Q: How does a binder grip a site where aromatic and aliphatic side chains lie among charged and polar ones? It has to cover the oily patches while compensating any polar group it takes out of water. The target here is a bacterial addiction module toxin of the HicA family, and the binder is a helical minibinder of 82 residues.

Target: MSSKIPAFKYREIVKRLRKLGFVLYRQGKGSHEIWRHPDGRWTTVPNHGSKTISQRTMKSILDDIGMNGDDFRNI

Starting binder: MSEKLTQSDEDFLEFADRQVAKVEYVAEEEPSKEEMIAFVRKSMSKVLEGVDSESSARIAAEAIREMGEILVEYLERKAAAQ

Backbone model:
Amino acid sequence: MSSKIPAFKYREIVKRLRKLGFVLYRQGKGSHEIWRHPDGRWTTVPNHGSKTISQRTMKSILDDIGMNGDDFRNI
Amino acid sequence: MSEKLTQSDEDFLEFADRQVAKVEYVAEEEPSKEEMIAFVRKSMSKVLEGVDSESSARIAAEAIREMGEILVEYLERKAAAQ
Repeated sequence: MSSKIPAFKYREIVKRLRKLGFVLYRQGKGSHEIWRHPDGRWTTVPNHGSKTISQRTMKSILDDIGMNGDDFRNI
Repeated sequence: MSEKLTQSDEDFLEFADRQVAKVEYVAEEEPSKEEMIAFVRKSMSKVLEGVDSESSARIAAEAIREMGEILVEYLERKAAAQ
């Protein structure tokens, strides 16, 4: 479980979300951006620049988009 | 990072703020009252599950307060949109 959650920064996450077909919808609370897919999936991604996103948040993003960490890392 | 929070607290704050942002977004989509209440309850539970200290309890309390304000505003809009 734990070793499969990638340690990614904002740029690495959004690059992959774009490849999957998600688009930036709008800015949310604080640094969080709302990203949406035409199929109805959505998630939030905090923009902390070069800071690695917490494991808890990364796992939550993966759950939102329905992917495991290994598949997401390989995008 | 803030010097008054540990790294663990900062990660939890990020997660709690994320739940608030999700509640804000869901409210904009004008779900049914039942759907909105269920989502807010679930979001509050996720934040509470992360409490493990006095500082994380304060973070959770603030997030829960904000989610409650969003829920109240949603209910007021729904009542006014008759």

A: The binder works mainly through its first helix, which lies across the target's strands, a loop and a helix. All structures and binding outcomes here are computed, and none has been measured. Each trial is compared with the baseline, the best design so far.

Q: My colleague thinks E14N/F15A binds more poorly than the start. Is that true?

A: Yes, binding is predicted to weaken. In the first helix, binder E14 hydrogen-bonds to target H48, S54 and T57. The shorter asparagine keeps only T57 of these, while adding a bond to target H32. Alanine still meets target R56, with less surface to offer. Either replacement could be responsible.

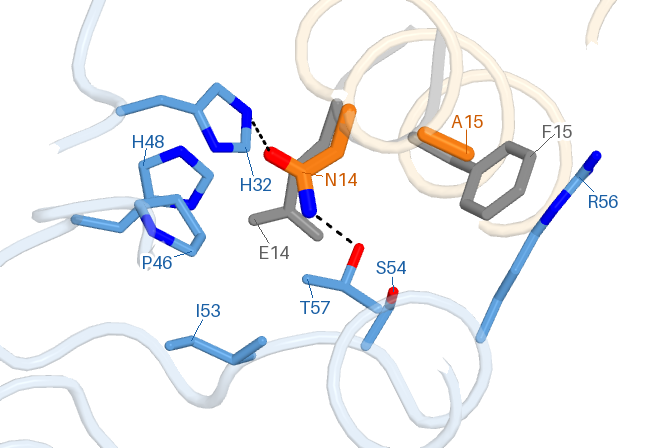
E14N/F15A near target H32, H48, S54, R56 and T57, with old side chains gray, new ones orange and target residues blue. These views use one predicted model apiece and draw its polar contacts as dashes; only those that persist from model to model count as bonds in the text.

Q: Would D11Q hurt the binder's grip?

A: No, predicted binding holds about steady. Glutamine rests against target S54 as aspartate does, although binder E14 loses its bond to that serine's backbone. The baseline stays.

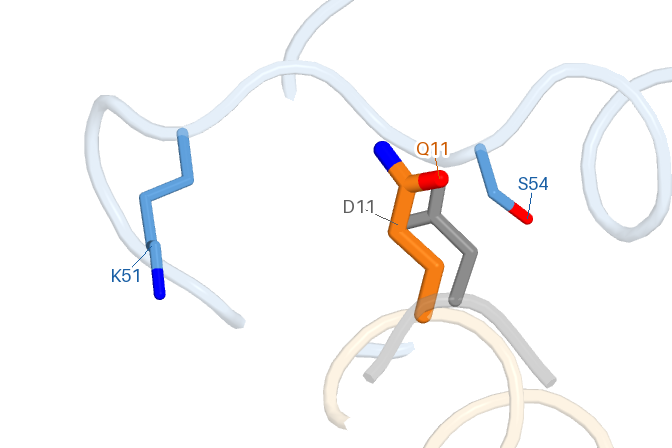
D11Q beside target K51 and S54.

Q: Does F12L/E24D lose affinity?

A: No, it gains predicted affinity and becomes the baseline. Binder F12 only grazes target R56, and E24 grazes target R26, G28 and K29. Neither new residue makes a lasting contact, so the contacts do not explain the gain.

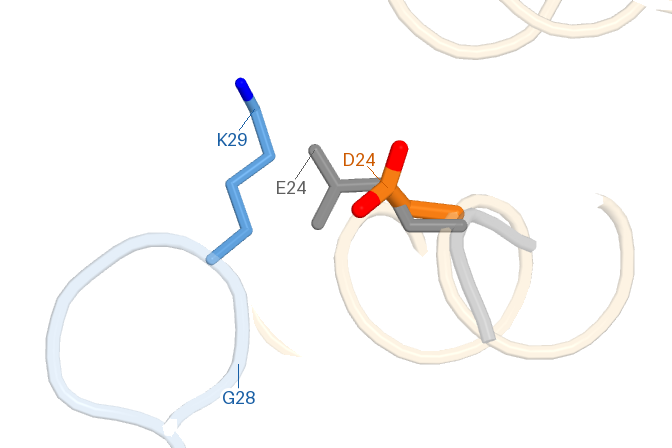
E24D near target G28 and K29.

Q: Is E14R a poorer binder than this baseline?

A: Yes, far poorer in the prediction. The hydrogen bonds to target H48, S54 and T57 disappear, and a positive charge lands near target K51. Repulsion probably compounds the loss.

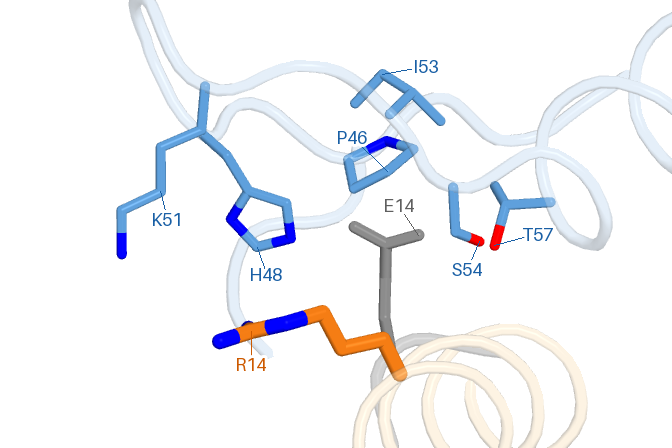
E14R among target H48, K51, S54 and T57.

Q: Would E14L/K22R loosen the grip?

A: Yes, modelled binding weakens greatly. Leucine touches target H48 but cannot make glutamate's hydrogen bonds. Arginine preserves lysine's contacts with target W42 and T44 and its salt bridge to target D64, though binder R18 loses a bond to target T44 and contact with I61. This trial alone cannot divide the blame.

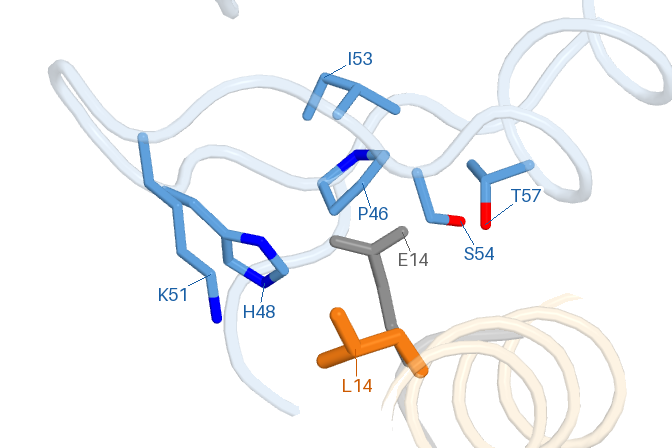
E14L among target P46, H48, S54 and T57.

Q: Does K22Y cost affinity?

A: Yes, the predicted loss is large. Tyrosine cannot replace the salt bridge to target D64, and its ring may fit poorly beside target W42. That is inference, since the variant cannot be placed reliably on the target.

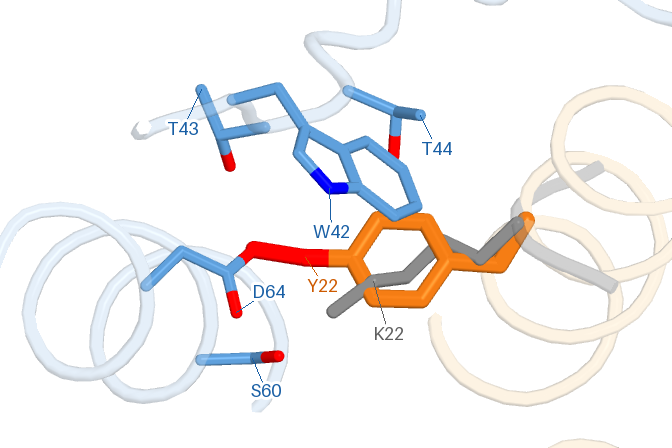
K22Y near target W42, T44 and D64.

Q: My colleague expects F15K/R18T to bind more poorly. Does it?

A: Yes, it is predicted to bind far more poorly. Binder R18 hydrogen-bonds to target T43, T44 and S60 and pairs with D64, whereas threonine reaches only target H32. Lysine at 15 keeps contact with target R56 but puts like charges together. The two effects are not separated.

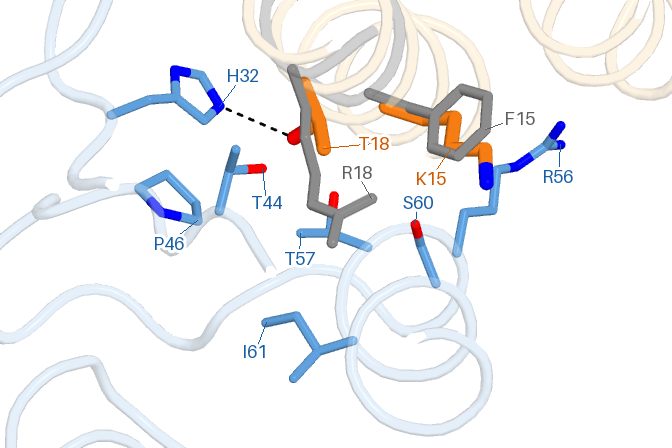
F15K/R18T near target H32, T44, R56 and S60.

Q: Would D11S hurt binding?

A: Yes, it is expected to weaken it. Serine trades contact with target S54 for a hydrogen bond to target R56. Losing a negative charge near this basic region may outweigh the new bond.

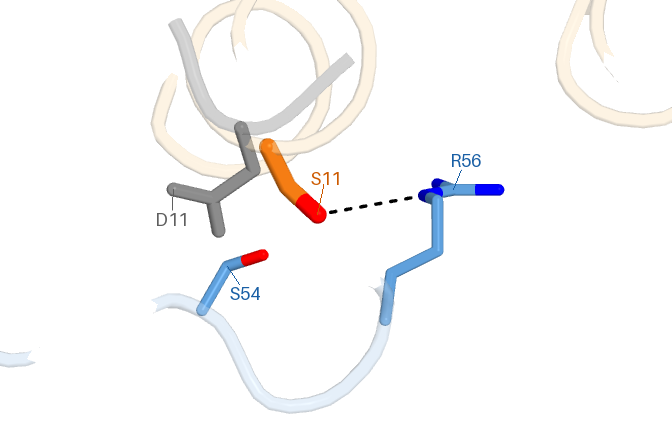
D11S with target S54 and R56.

Q: Does E14H/D17H lose affinity?

A: Yes, computed affinity falls. Histidine at 14 lies against target H48 without glutamate's hydrogen bonds, while position 17 only brushes target H32 before and after. The contacts point toward E14H, without isolating it.

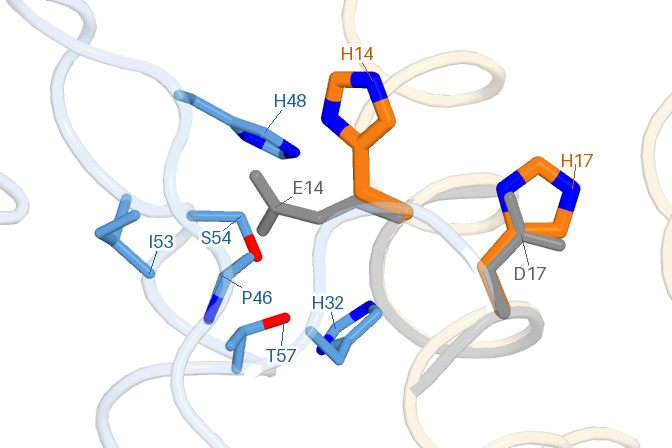
E14H/D17H near target H32, H48, S54 and T57.

Q: Does Y25D bind more poorly than the baseline?

A: Yes, by a wide predicted margin. Binder Y25 nestles against target Y25, I34 and W42 and hydrogen-bonds to target R36. The variant has no dependable modelled arrangement, but a small, charged aspartate is probably a poor cover for this hydrophobic strand surface.

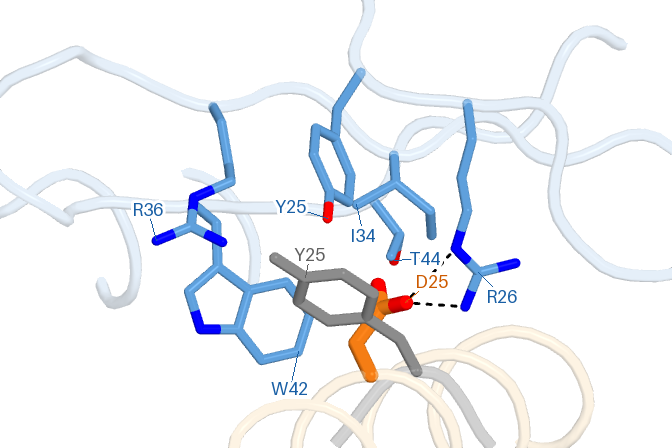
Binder Y25D with target Y25, I34, R36 and W42.

Q: Would E14F weaken the grip?

A: Yes, severely, according to the prediction. Phenylalanine contacts target P46, H48, I53 and T57 but makes none of glutamate's hydrogen bonds. Filling this space apparently cannot substitute for satisfying its polar groups.

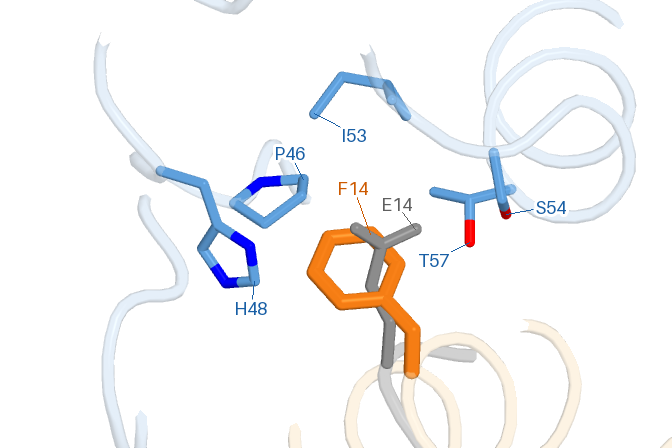
E14F among target P46, H48, I53 and T57.

Q: Does D11N give up affinity?

A: Yes, predicted affinity drops. Asparagine still touches target S54, so the contacts offer no explanation. Lost charge may contribute, but cannot be the whole story, because neutral glutamine is tolerated in the starting design.

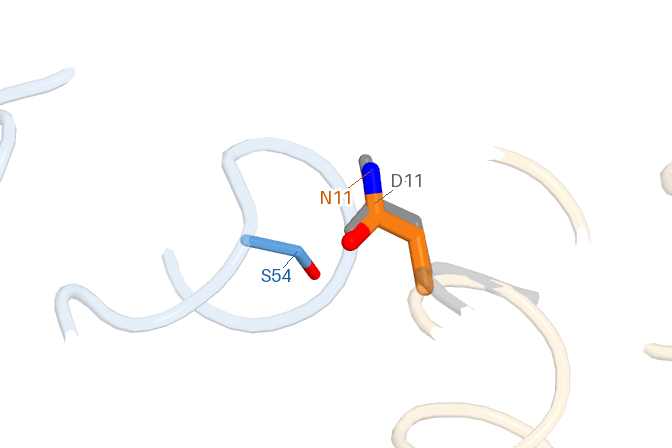
D11N beside target S54.

Q: My colleague suspects that D17H alone binds more poorly. Is that so?

A: No, predicted binding is comparable, and the baseline stays. Either side chain only skims target H32. This suggests that E14H causes the loss in E14H/D17H.

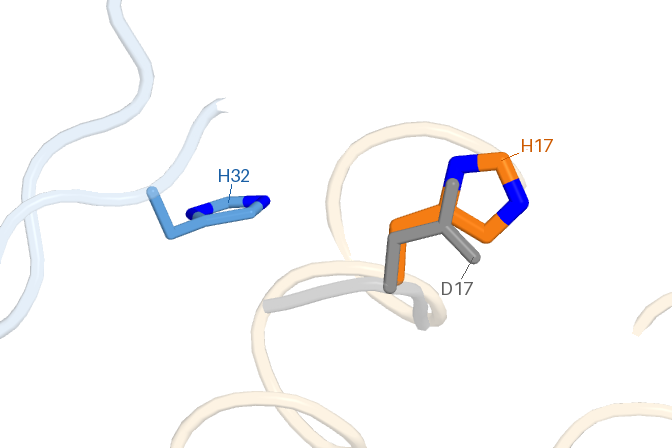
D17H beside target H32.

Q: Would F15Y/A21Q hurt the grip?

A: Yes, modelled binding is much weaker. Tyrosine keeps contact with target R56 and adds S60. Glutamine stays against target H32, while binder V20 loses contact with target K29. Crowding at position 21 is plausible, but the added hydroxyl at 15 could also matter.

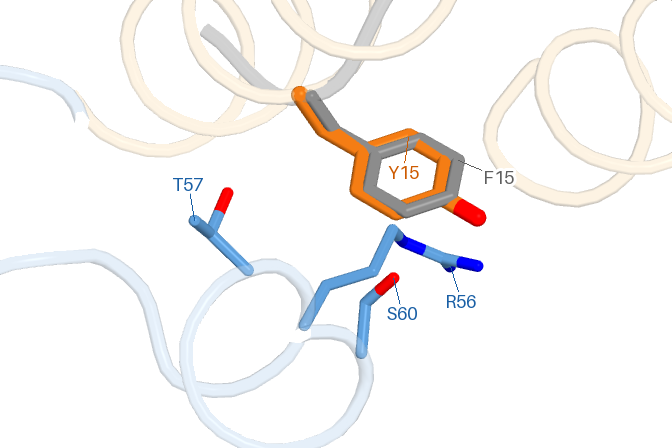
F15Y near target R56, T57 and S60.

Q: Does E14L alone lose affinity?

A: Yes, predicted affinity is lost. Leucine retains only the contact with target H48, again without hydrogen bonds. The drop is smaller than for E14L/K22R, suggesting that K22R adds harm in that pair despite keeping its salt bridge.

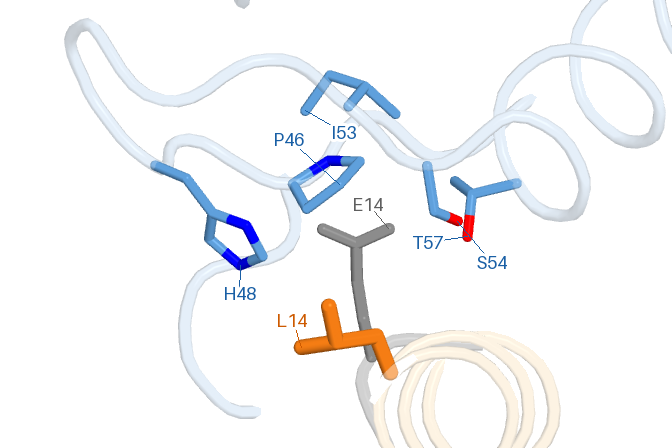
E14L with target P46, H48, S54 and T57.

Q: Is V26F a poorer binder than the baseline?

A: No, it is predicted to bind more strongly, and it is carried forward. Both residues touch target W42 from the first helix. The larger ring may cover tryptophan better, though it gains no new partner.

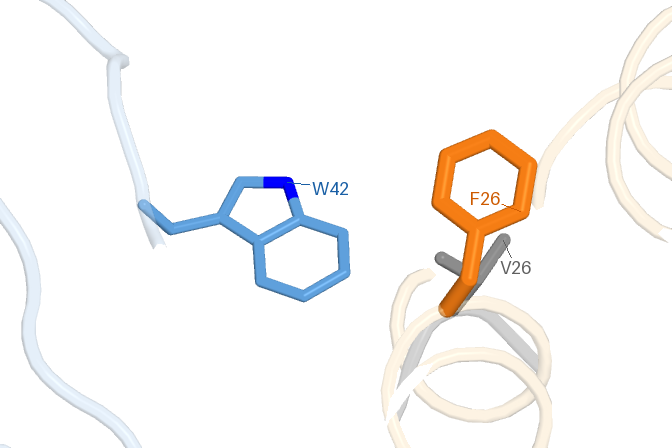
V26F beside target W42.

Q: Would R18V hurt the binder's hold?

A: No, it improves predicted binding and becomes the baseline. Valine gives up arginine's hydrogen bonds and its salt bridge to target D64, and sits against target H32, T44 and P46. Elsewhere, binder E29 gains a salt bridge to target R36. A compact nonpolar group may fit here without the cost of burying a charge. The loss with F15K/R18T therefore need not reflect arginine's absence, and could come from threonine's polarity or from F15K.

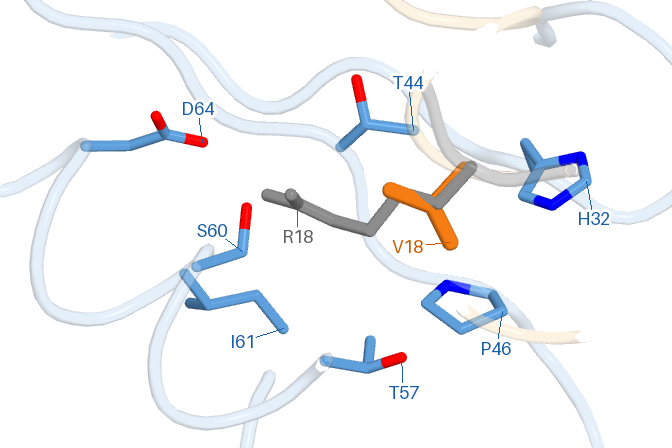
R18V among target H32, T44, P46, S60 and D64.

Q: Which design is best overall?

A: The one carrying F12L/R18V/E24D/V26F, which is predicted to bind far better than the start and has a confidently modelled interface.

Final binder: MSEKLTQSDEDLLEFADVQVAKVDYFAEEEPSKEEMIAFVRKSMSKVLEGVDSESSARIAAEAIREMGEILVEYLERKAAAQ

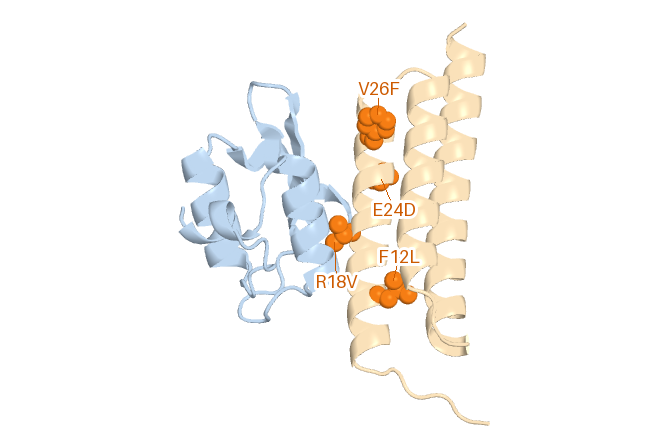
The whole final complex, with the target pale blue, the binder pale orange and side chains that differ from the start as orange spheres.

Q: What does this target want from a binder?

A: The predictions favor a helix combining polar anchors with nonpolar packing. Binder E14 bonds to target S54 and T57, and every variant replacing it fares worse. Binder K22 pairs with target D64, while binder Y25 covers target Y25, I34 and W42. Binder E28 and E29 add salt bridges to target R26 and R36.

They also favor valine at binder position 18 and phenylalanine at 26, although the latter's contact with target W42 is not evident in the final model. Aspartate suits position 11, with glutamine tolerated. Keeping binder F15 and A21 looks prudent and adopting L12 and D24 looks useful, on evidence from paired replacements only.

The predictions argue against a positive or hydrophobic residue at binder position 14, tyrosine at 22, aspartate at 25, and serine or asparagine at 11. They also caution against keeping a side chain merely for its many polar contacts, since at position 18 they prefer a small hydrophobic one.